Scientist: This site on pseudouridine synthase mixes exposed carboxylates with small hydrophobic patches, spread over helices and loops. How does an antibody Fv cover such a surface and make up for the water it displaces?

The target is: MPHLRFRAVDPQTVQTLSKPLIDELKPLMDCPREDFTFEYIYSTFFHEGEVSSAYPFVEVLWFDRGQEVQDAVAKVVTSQVRGVIGEDVDVAVIFTALDAKGYYDNGEHY

The starting design is: VH: EVQLVESGGGLVQPGGSLRLSCAASGYTNTFIYNHWVRQAPGKGLEWVARVYLEDGEASYNQKFKGRFTLSVDNSKNTAYLQMNSLRAEDTAVYYCARLALNWWGQGTLVTVSS VL: DIQMTQSPSSLSASVGDRVTITCRSSQSLKEPYGSDSLHWYQQKPGKAPKLLIYTASRLRSGVPSRFSGSGSGTDFTLTISSLQPEDFATYFCSQSKQDPWTFGQGTKVEIK

Predicted starting complex, target first:
């Protein structure tokens, strides 16, 4: 259940990334390829009453695998996003560790 | 701190059976594989099998021809390797490992001898 | 099965030496979209293996920067830029591209 949400990354870029990201992240996460989800989220950024520059903002929803894996995933995601949209782009990656009892699938929690 | 502790190794005669256990502590995530890897004395490493802890689905090295079966008891955070019809060539240290062989236990020795 | 062949089987070296170990697979380890499913492990006597490098070139957190991996497809290299006393061990490559996962036969690095 790694679920990646992409803001300020266009849908074609998310589509492109969804292939190499599985190949790069599966060795780190050690789970079935079917568990990965890549979601595009449309967003508009604001600052001081104006539309502002957006920056790639990637949220990783997952069941925790420790800091070492988290650091590695953040580096992979950052590198992959930059590989498509530019090496000088700022990329934010955040992690939301899920509790199994708080995650319901078809009405039942894990 | 994550720990994997194998148990259940020992001396067994050819044709016998053993069940190995891999008890985990410090980590309760079931959305990962538990792997078994063995190493015969003085030899290299051999991947045996893996099981997805969430659903109990297992994949095996076909070399073992259905003699080995993996199972999971998530209430005890424990994975099992049932070994049947043991042969002398099954003599090895058996390791459990998680996160694509990133976390390893200390191993448990299985000796198959008359 | 994908065969993994390491070279050399053993080597002797002094502290400070640059050490190079090669691994060759019988089939390409590149995933459809550019990843190589090749990993390197270190094993000391009586201990479990320890992951050093994953996906050919990515250094595991906490592994010293003197370790590096390179290569793609079927030919891969582990390099230790300046050998330290704690690096005397056996090194294995492995592949995770297809079942069964397989290992090279190992390379023993000994003090000269």
């Amino acid at each position: 259940m790694p679920h990646l949400r992409f803001r300020a990354v266009d849908p074609q870029t998310v589509q492109t990334l969804s292939k190499p990201l599985i190949d790069e992240l599966k060795p780190l996460m050690d789970c079935p390829r079917e568990d990965f989800t890549f979601e595009y989220i449309y967003s508009t950024f604001f600052h001081e009453g104006e539309v502002s520059s957006a920056y790639p903002f990637v949220e990783v929803l997952w069941f925790d695998r420790g800091q070492e894996v988290q650091d590695a995933v953040a580096k992979v995601v950052t590198s992959q996003v930059r590989g498509v949209i530019g090496e000088d782009v700022d990329v934010a990656v955040i992690f939301t560790a899920l509790d199994a009892k708080g995650y319901y699938d078809n009405g039942e929690h894990y | 701190e994550v720990q994997l502790v194998e148990s259940g190794g020992g001396l067994v005669q050819p044709g016998g059976s053993l069940r190995l256990s891999c008890a985990a502590s410090g980590y309760t995530n079931t959305f990962i594989y538990n792997h078994w890897v063995r190493q015969a004395p003085g030899k290299g490493l051999e991947w045996v099998a893996r099981v997805y802890l969430e659903d109990g689905e297992a994949s095996y090295n076909q070399k073992f021809k259905g003699r080995f079966t993996l199972s999971v008891d998530n209430s005890k955070n424990t994975a099992y390797l049932q070994m049947n019809s043991l042969r002398a060539e099954d003599t090895a240290v058996y390791y459990c490992a998680r996160l694509a062989l990133n976390w390893w236990g200390q191993g448990t020795l299985v000796t198959v001898s008359s | 099965d994908i065969q993994m062949t390491q070279s050399p089987s053993s080597l002797s070296a002094s502290v400070g030496d640059r050490v190079t170990i090669t691994c060759r697979s019988s089939q390409s380890l590149k995933e459809p979209y550019g990843s190589d499913s090749l990993h390197w492990y270190q094993q000391k006597p009586g201990k479990a293996p320890k992951l050093l490098i994953y996906t050919a070139s990515r250094l595991r957190s906490g592994v010293p920067s003197r370790f590096s991996g390179s290569g793609s497809g079927t030919d891969f290299t582990l390099t230790i830029s300046s050998l330290q006393p704690e690096d005397f061990a056996t090194y294995f490559c492995s592949q995770s591209k297809q079942d069964p996962w397989t290992f090279g036969q190992g390379t023993k690095v000994e003090i000269k």

Colleague: All structures and outcomes here are computed, not measured. Numbering is sequential along each chain. HC and LC mark the binder's heavy and light chains, and unmarked residues are the target's. Each step is compared with the incumbent, the best design so far.

Scientist: The first step combines HC Phe31His, LC Asp36Asn, LC Tyr54Leu and LC Arg58Ile. HC Phe31 lies against Phe63 and Tyr110, its backbone hydrogen-bonded to Arg65. LC Tyr54 meets Leu28, LC Arg58 grazes Glu24 and Val76, and LC Asp36 has no lasting contact. What happens?

Colleague: The result is a better predicted binder and becomes the incumbent. HC His31 keeps the old contacts and adds a hydrogen bond to the Met1 backbone. LC Leu54 still meets Leu28, LC Ile58 reaches Ala72, and LC Asn36 stays uninvolved. Aliphatic side chains may suit that hydrophobic patch, but this step isolates no mutation.

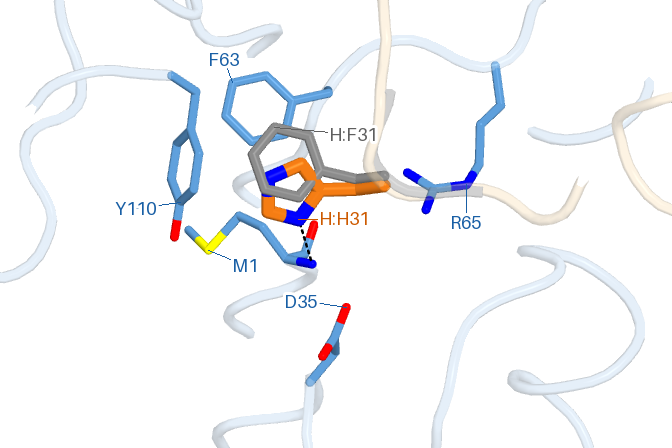
HC Phe31His, with the old side chain gray, the new one orange, and target Met1, Phe63, Arg65 and Tyr110 blue. The close-ups each come from a single predicted structure, whose polar contacts are dashed; the text counts only contacts that most of the models share.

Scientist: What about HC Tyr33Trp? The tyrosine rests along Asp30, Cys31 and Pro32, with backbone hydrogen bonding to Asp30.

Colleague: It is far less likely to bind, by the model, and is dropped. No reliable placement emerges. Perhaps the larger indole cannot fit while the backbone stays close to Asp30.

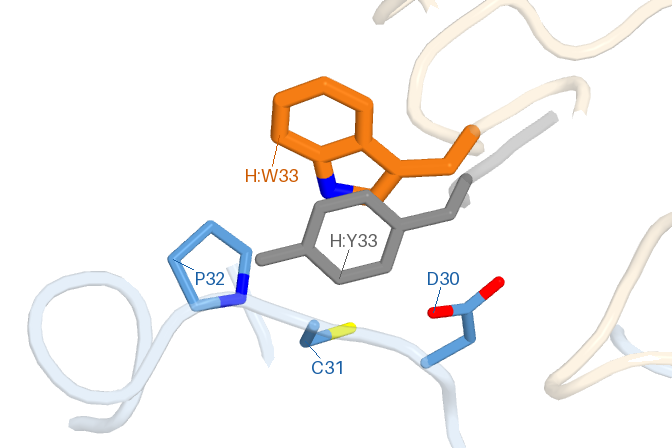
HC Tyr33Trp beside target Asp30, Cys31 and Pro32.

Scientist: Next come LC Ser37Asp, LC Leu54Pro and LC Trp101Tyr. The leucine contacts Leu28, while the serine skims Pro27 and the tryptophan Asp30.

Colleague: Predicted binding is about unchanged, so the incumbent stays. LC Asp37 and LC Tyr101 remain marginal. LC Pro54 loses Leu28 and LC Ile58 loses Ala72, but LC Arg60 gains a salt bridge with Glu68, which may compensate.

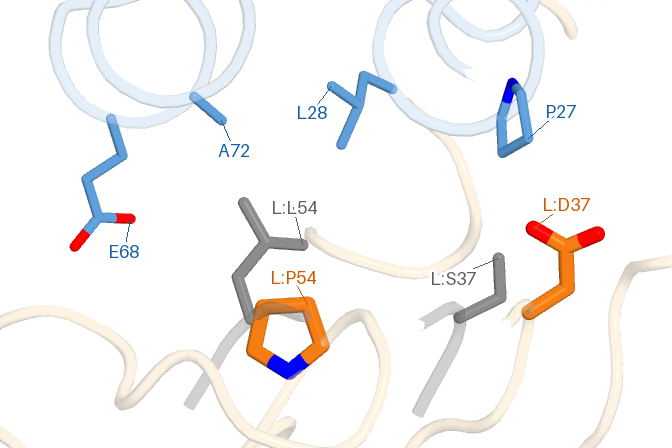
LC Leu54Pro and LC Ser37Asp with target Pro27, Leu28, Glu68 and Ala72.

Scientist: And HC Glu54Ser, HC Arg98Tyr and LC Leu54Met? The glutamate leans on Tyr110, the arginine brushes Asp30, and the leucine meets Leu28.

Colleague: They are predicted to destabilize the complex greatly, and are discarded. Without a dependable structure, the contacts cannot say which is responsible.

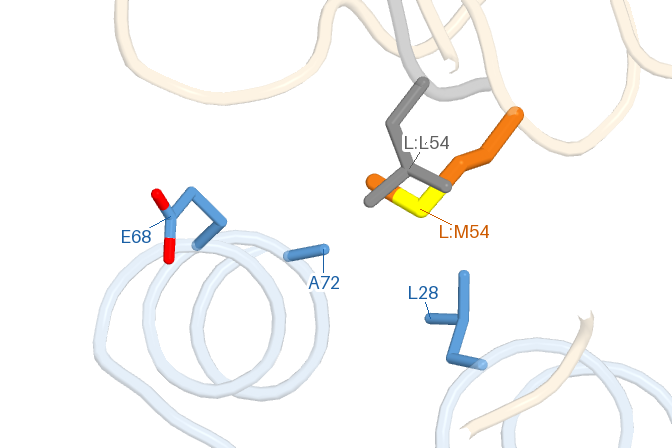
LC Leu54Met near target Leu28, Glu68 and Ala72.

Scientist: Take HC Ile32Ser, LC Tyr33His and LC Ser96Ile. The isoleucine grazes Met29, Asp30 and Arg65, and the serine Pro27. The tyrosine contacts Pro20 and Gln80, its backbone hydrogen-bonded to Ser79.

Colleague: That is a poorer predicted binder, so the incumbent holds. Its position on the target is uncertain, leaving the cause open.

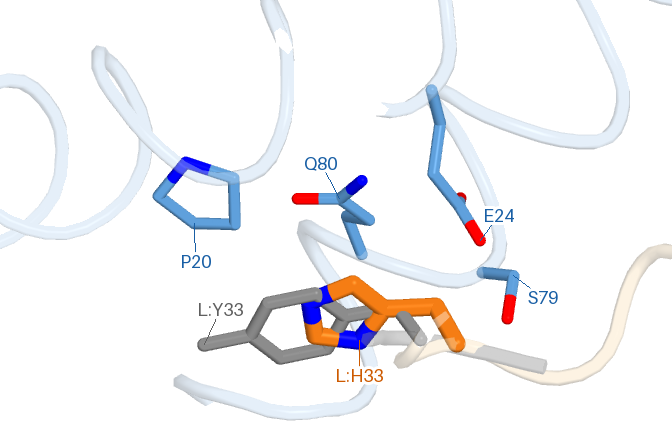
LC Tyr33His among target Pro20, Glu24, Ser79 and Gln80.

Scientist: LC Leu54Tyr alone restores the starting residue where leucine touches Leu28. How does it fare?

Colleague: The reversion is predicted to destabilize the complex, so leucine stays. Tyrosine contacts Leu28 and Ala72, but HC His31 loses its bond to Met1 and HC His35 its packing against Asp30. The bulky ring may disturb how the heavy chain sits, which suggests that leucine contributes to the first step's gain.

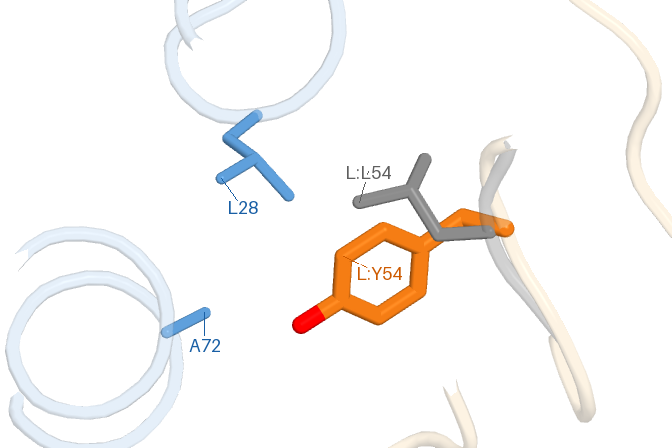
LC Leu54Tyr by target Leu28 and Ala72, with the old binder laid onto the new pose.

Scientist: Now HC Asn29Tyr, HC Tyr33Arg, HC Leu99Tyr and LC Ser96Asp. The asparagine hydrogen-bonds to the Phe63 backbone, and the serine skims Pro27. The tyrosine covers Asp30 through Pro32, the leucine touches Arg65 and Val69, and both bond to Asp30 through their backbones.

Colleague: By the model, this design is less likely to bind, and it is set aside. The binder shifts. HC Arg33 forms a salt bridge with Asp30, HC Tyr29 moves onto Asp64 through Gly66, and LC Asp96 stays peripheral. HC Tyr99 lacks the backbone bond to Asp30. A new charge pair apparently cannot make up for the disrupted arrangement.

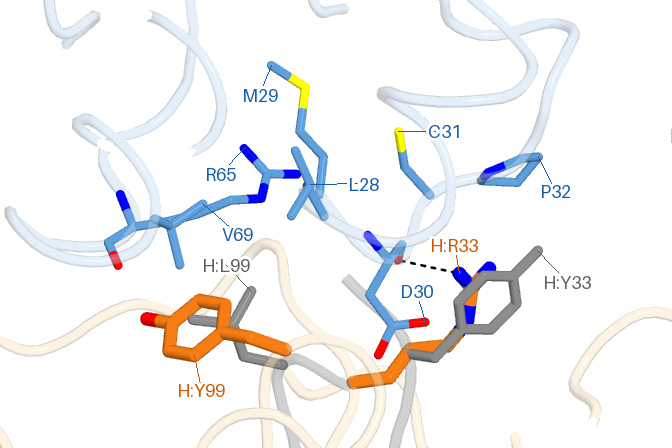
HC Tyr33Arg and HC Leu99Tyr around target Asp30, Pro32, Arg65 and Val69.

Scientist: What does LC Tyr33Ser do? It removes the ring lying against Pro20 and Gln80.

Colleague: It gives a better predicted binder, the new incumbent. Serine keeps the backbone bond to Ser79, touches Val76, and hydrogen-bonds to Glu24 through both side chain and backbone. Its small size probably lets the loop approach that carboxylate, outweighing the loss of HC His31's contact with Met1.

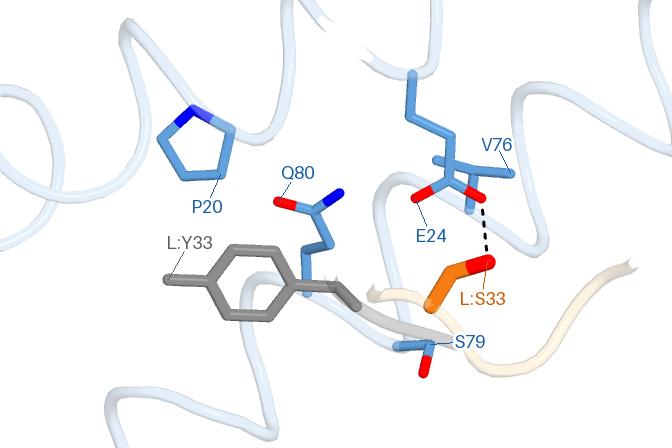
LC Tyr33Ser with target Pro20, Glu24, Val76, Ser79 and Gln80.

Scientist: And LC Glu31Gly, where the glutamate sits against Glu24?

Colleague: This is predicted to stabilize the complex and is carried forward. Glycine hardly reaches Glu24, and LC Pro32 now settles against that residue, though LC Ser35 loses its bond to it. Relief of repulsion between carboxylates is the likely reason.

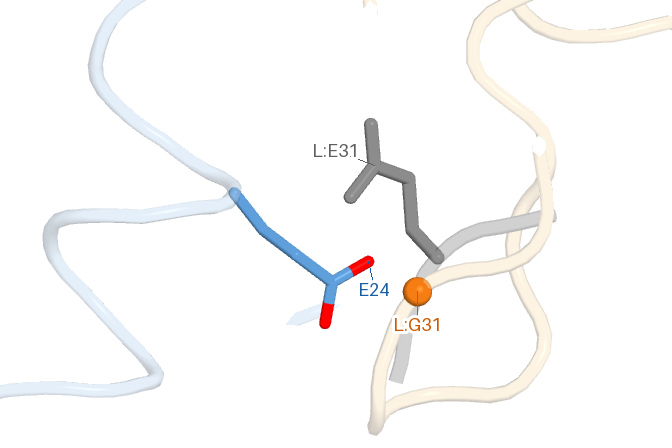
LC Glu31Gly beside target Glu24.

Scientist: Consider HC Ile32Thr, LC Gly31Ser, LC Ser33Ala and LC Thr55Met. LC Ser33 bonds to Glu24 and touches Val76. The others make only glancing contact: isoleucine with Met29, Asp30 and Arg65, glycine with Glu24, and threonine with Leu28 and Ala72.

Colleague: Together they make a far poorer predicted binder, and none is kept. No trustworthy structure results. Alanine lacks the hydroxyl that engages Glu24, a plausible cause, but the other mutations could matter too.

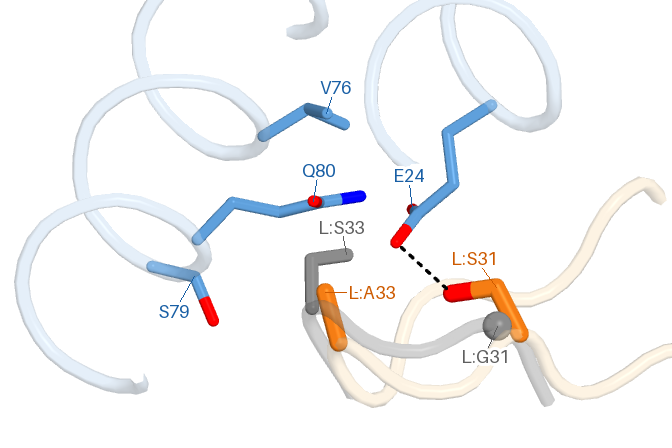
LC Ser33Ala and LC Gly31Ser near target Glu24, Val76, Ser79 and Gln80.

Scientist: What of HC Ile32His alone, at that same light contact with Met29, Asp30 and Arg65?

Colleague: It is about as likely to bind, by the model, so isoleucine remains. Histidine also only brushes Asp30 and Arg65, suggesting that neither side chain contributes much directly.

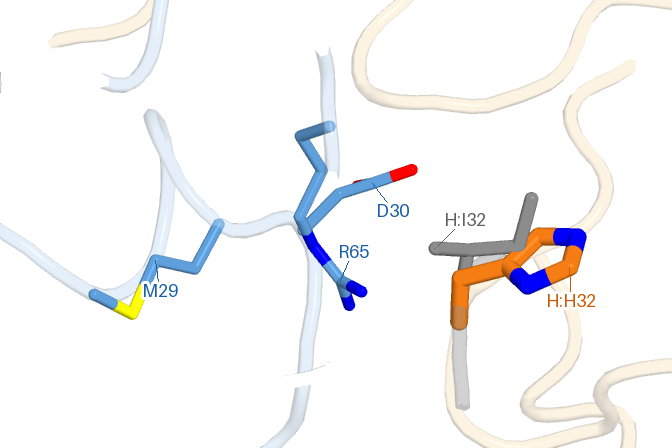
HC Ile32His by target Met29, Asp30 and Arg65.

Scientist: Then come HC Asn34Ser, HC Ala58Ser and HC Asn102Lys. The first two positions have no persistent target contact, and HC Asn102 just reaches Val69.

Colleague: This design is more likely to bind, by the model, and takes over as incumbent. HC Lys102 hydrogen-bonds to the Arg65 backbone and forms a salt bridge with Glu68, which LC Arg60 gives up. Both serines stay off the target. Lysine's reach and charge are the likeliest explanation, though the serines could help indirectly.

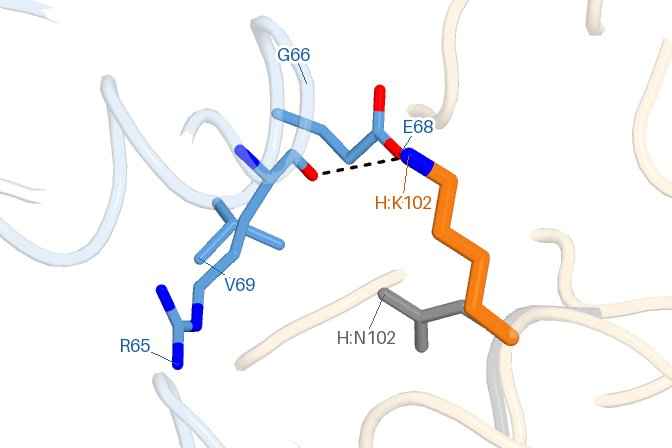
HC Asn102Lys with target Arg65, Gly66, Glu68 and Val69.

Scientist: How about LC Ser33His, LC Ile58Pro and LC Arg60Thr? The serine engages Glu24 and Val76, the isoleucine lies across Glu68, Asp71 and Ala72, and the arginine grazes Glu68.

Colleague: They are predicted to destabilize the complex severely, so the incumbent stands. No clear placement is found. Histidine might crowd Glu24, or proline might distort its loop, but the effects cannot be separated.

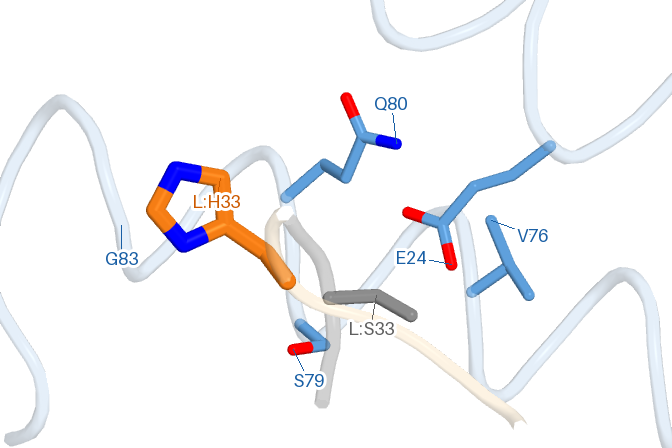
LC Ser33His among target Glu24, Val76, Ser79 and Gln80.

Scientist: And LC Pro32Glu, replacing the proline that rests on Glu24?

Colleague: Predicted binding hardly moves, and proline is retained. Glutamate contacts Pro20 and Gln80 while its backbone bonds to Glu24. Its charge may point far enough away from Glu24 to be tolerated.

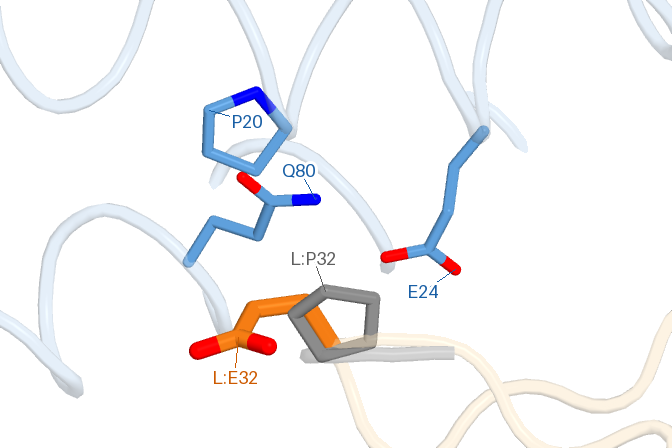
LC Pro32Glu near target Pro20, Glu24 and Gln80.

Scientist: What about HC Lys102Tyr, LC Gly31Arg and LC Leu54Tyr? The lysine bonds to Arg65 and Glu68, the glycine skims Glu24, and the leucine now contacts Leu28, Glu68 and Val69.

Colleague: That is a poorer predicted binder and is not adopted. HC Tyr102 touches Val69 without lysine's bonds, LC Arg31 meets Glu24 without a salt bridge, and LC Tyr54 keeps only Glu68. The lost charge pair and aliphatic packing may both count.

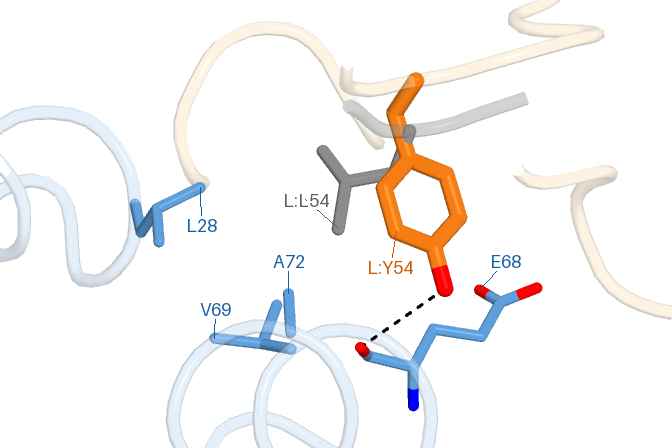
LC Leu54Tyr with target Leu28, Glu68, Val69 and Ala72.

Scientist: Which design is best overall?

Colleague: The incumbent is a far better predicted binder than the start, with a confidently modelled interface. Its HC carries Phe31His, Asn34Ser, Ala58Ser and Asn102Lys, and its LC carries Glu31Gly, Tyr33Ser, Asp36Asn, Tyr54Leu and Arg58Ile.

Its sequence is: VH: EVQLVESGGGLVQPGGSLRLSCAASGYTNTHIYSHWVRQAPGKGLEWVARVYLEDGESSYNQKFKGRFTLSVDNSKNTAYLQMNSLRAEDTAVYYCARLALKWWGQGTLVTVSS VL: DIQMTQSPSSLSASVGDRVTITCRSSQSLKGPSGSNSLHWYQQKPGKAPKLLILTASILRSGVPSRFSGSGSGTDFTLTISSLQPEDFATYFCSQSKQDPWTFGQGTKVEIK

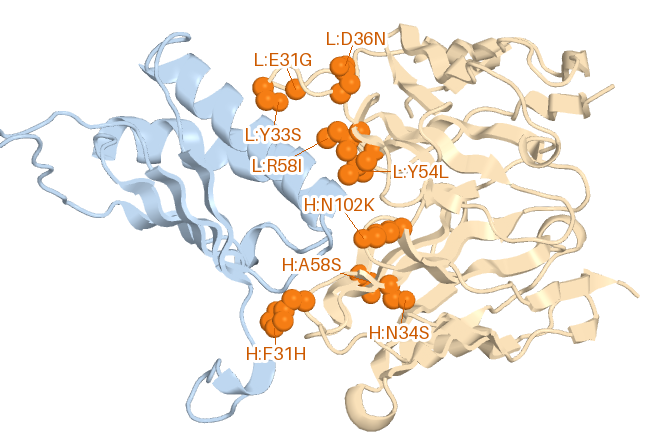
The final complex, with the target pale blue, the binder pale orange, and side chains that differ from the start as orange spheres.

Scientist: So what does this target want from a binder?

Colleague: The predictions favor surrounding Asp30 with hydrogen bonds from HC His35 and the backbones of HC Tyr33, HC Leu99 and HC Ala100. Aromatic rings flank that anchor, with HC Tyr33 and HC Tyr52 over Cys31 and Pro32, and HC His31 against Phe63 and Tyr110. On the helices, they favor a small hydrogen-bond donor at LC 33 for Glu24, glycine over glutamate at LC 31, and leucine over tyrosine at LC 54. Aliphatic LC Ile58 by Ala72 and positive HC Lys102 by Glu68 also fit, though neither is tested alone. They argue against tryptophan at HC 33, bulky rings at LC 33 or LC 54, and a carboxylate pressed against Glu24.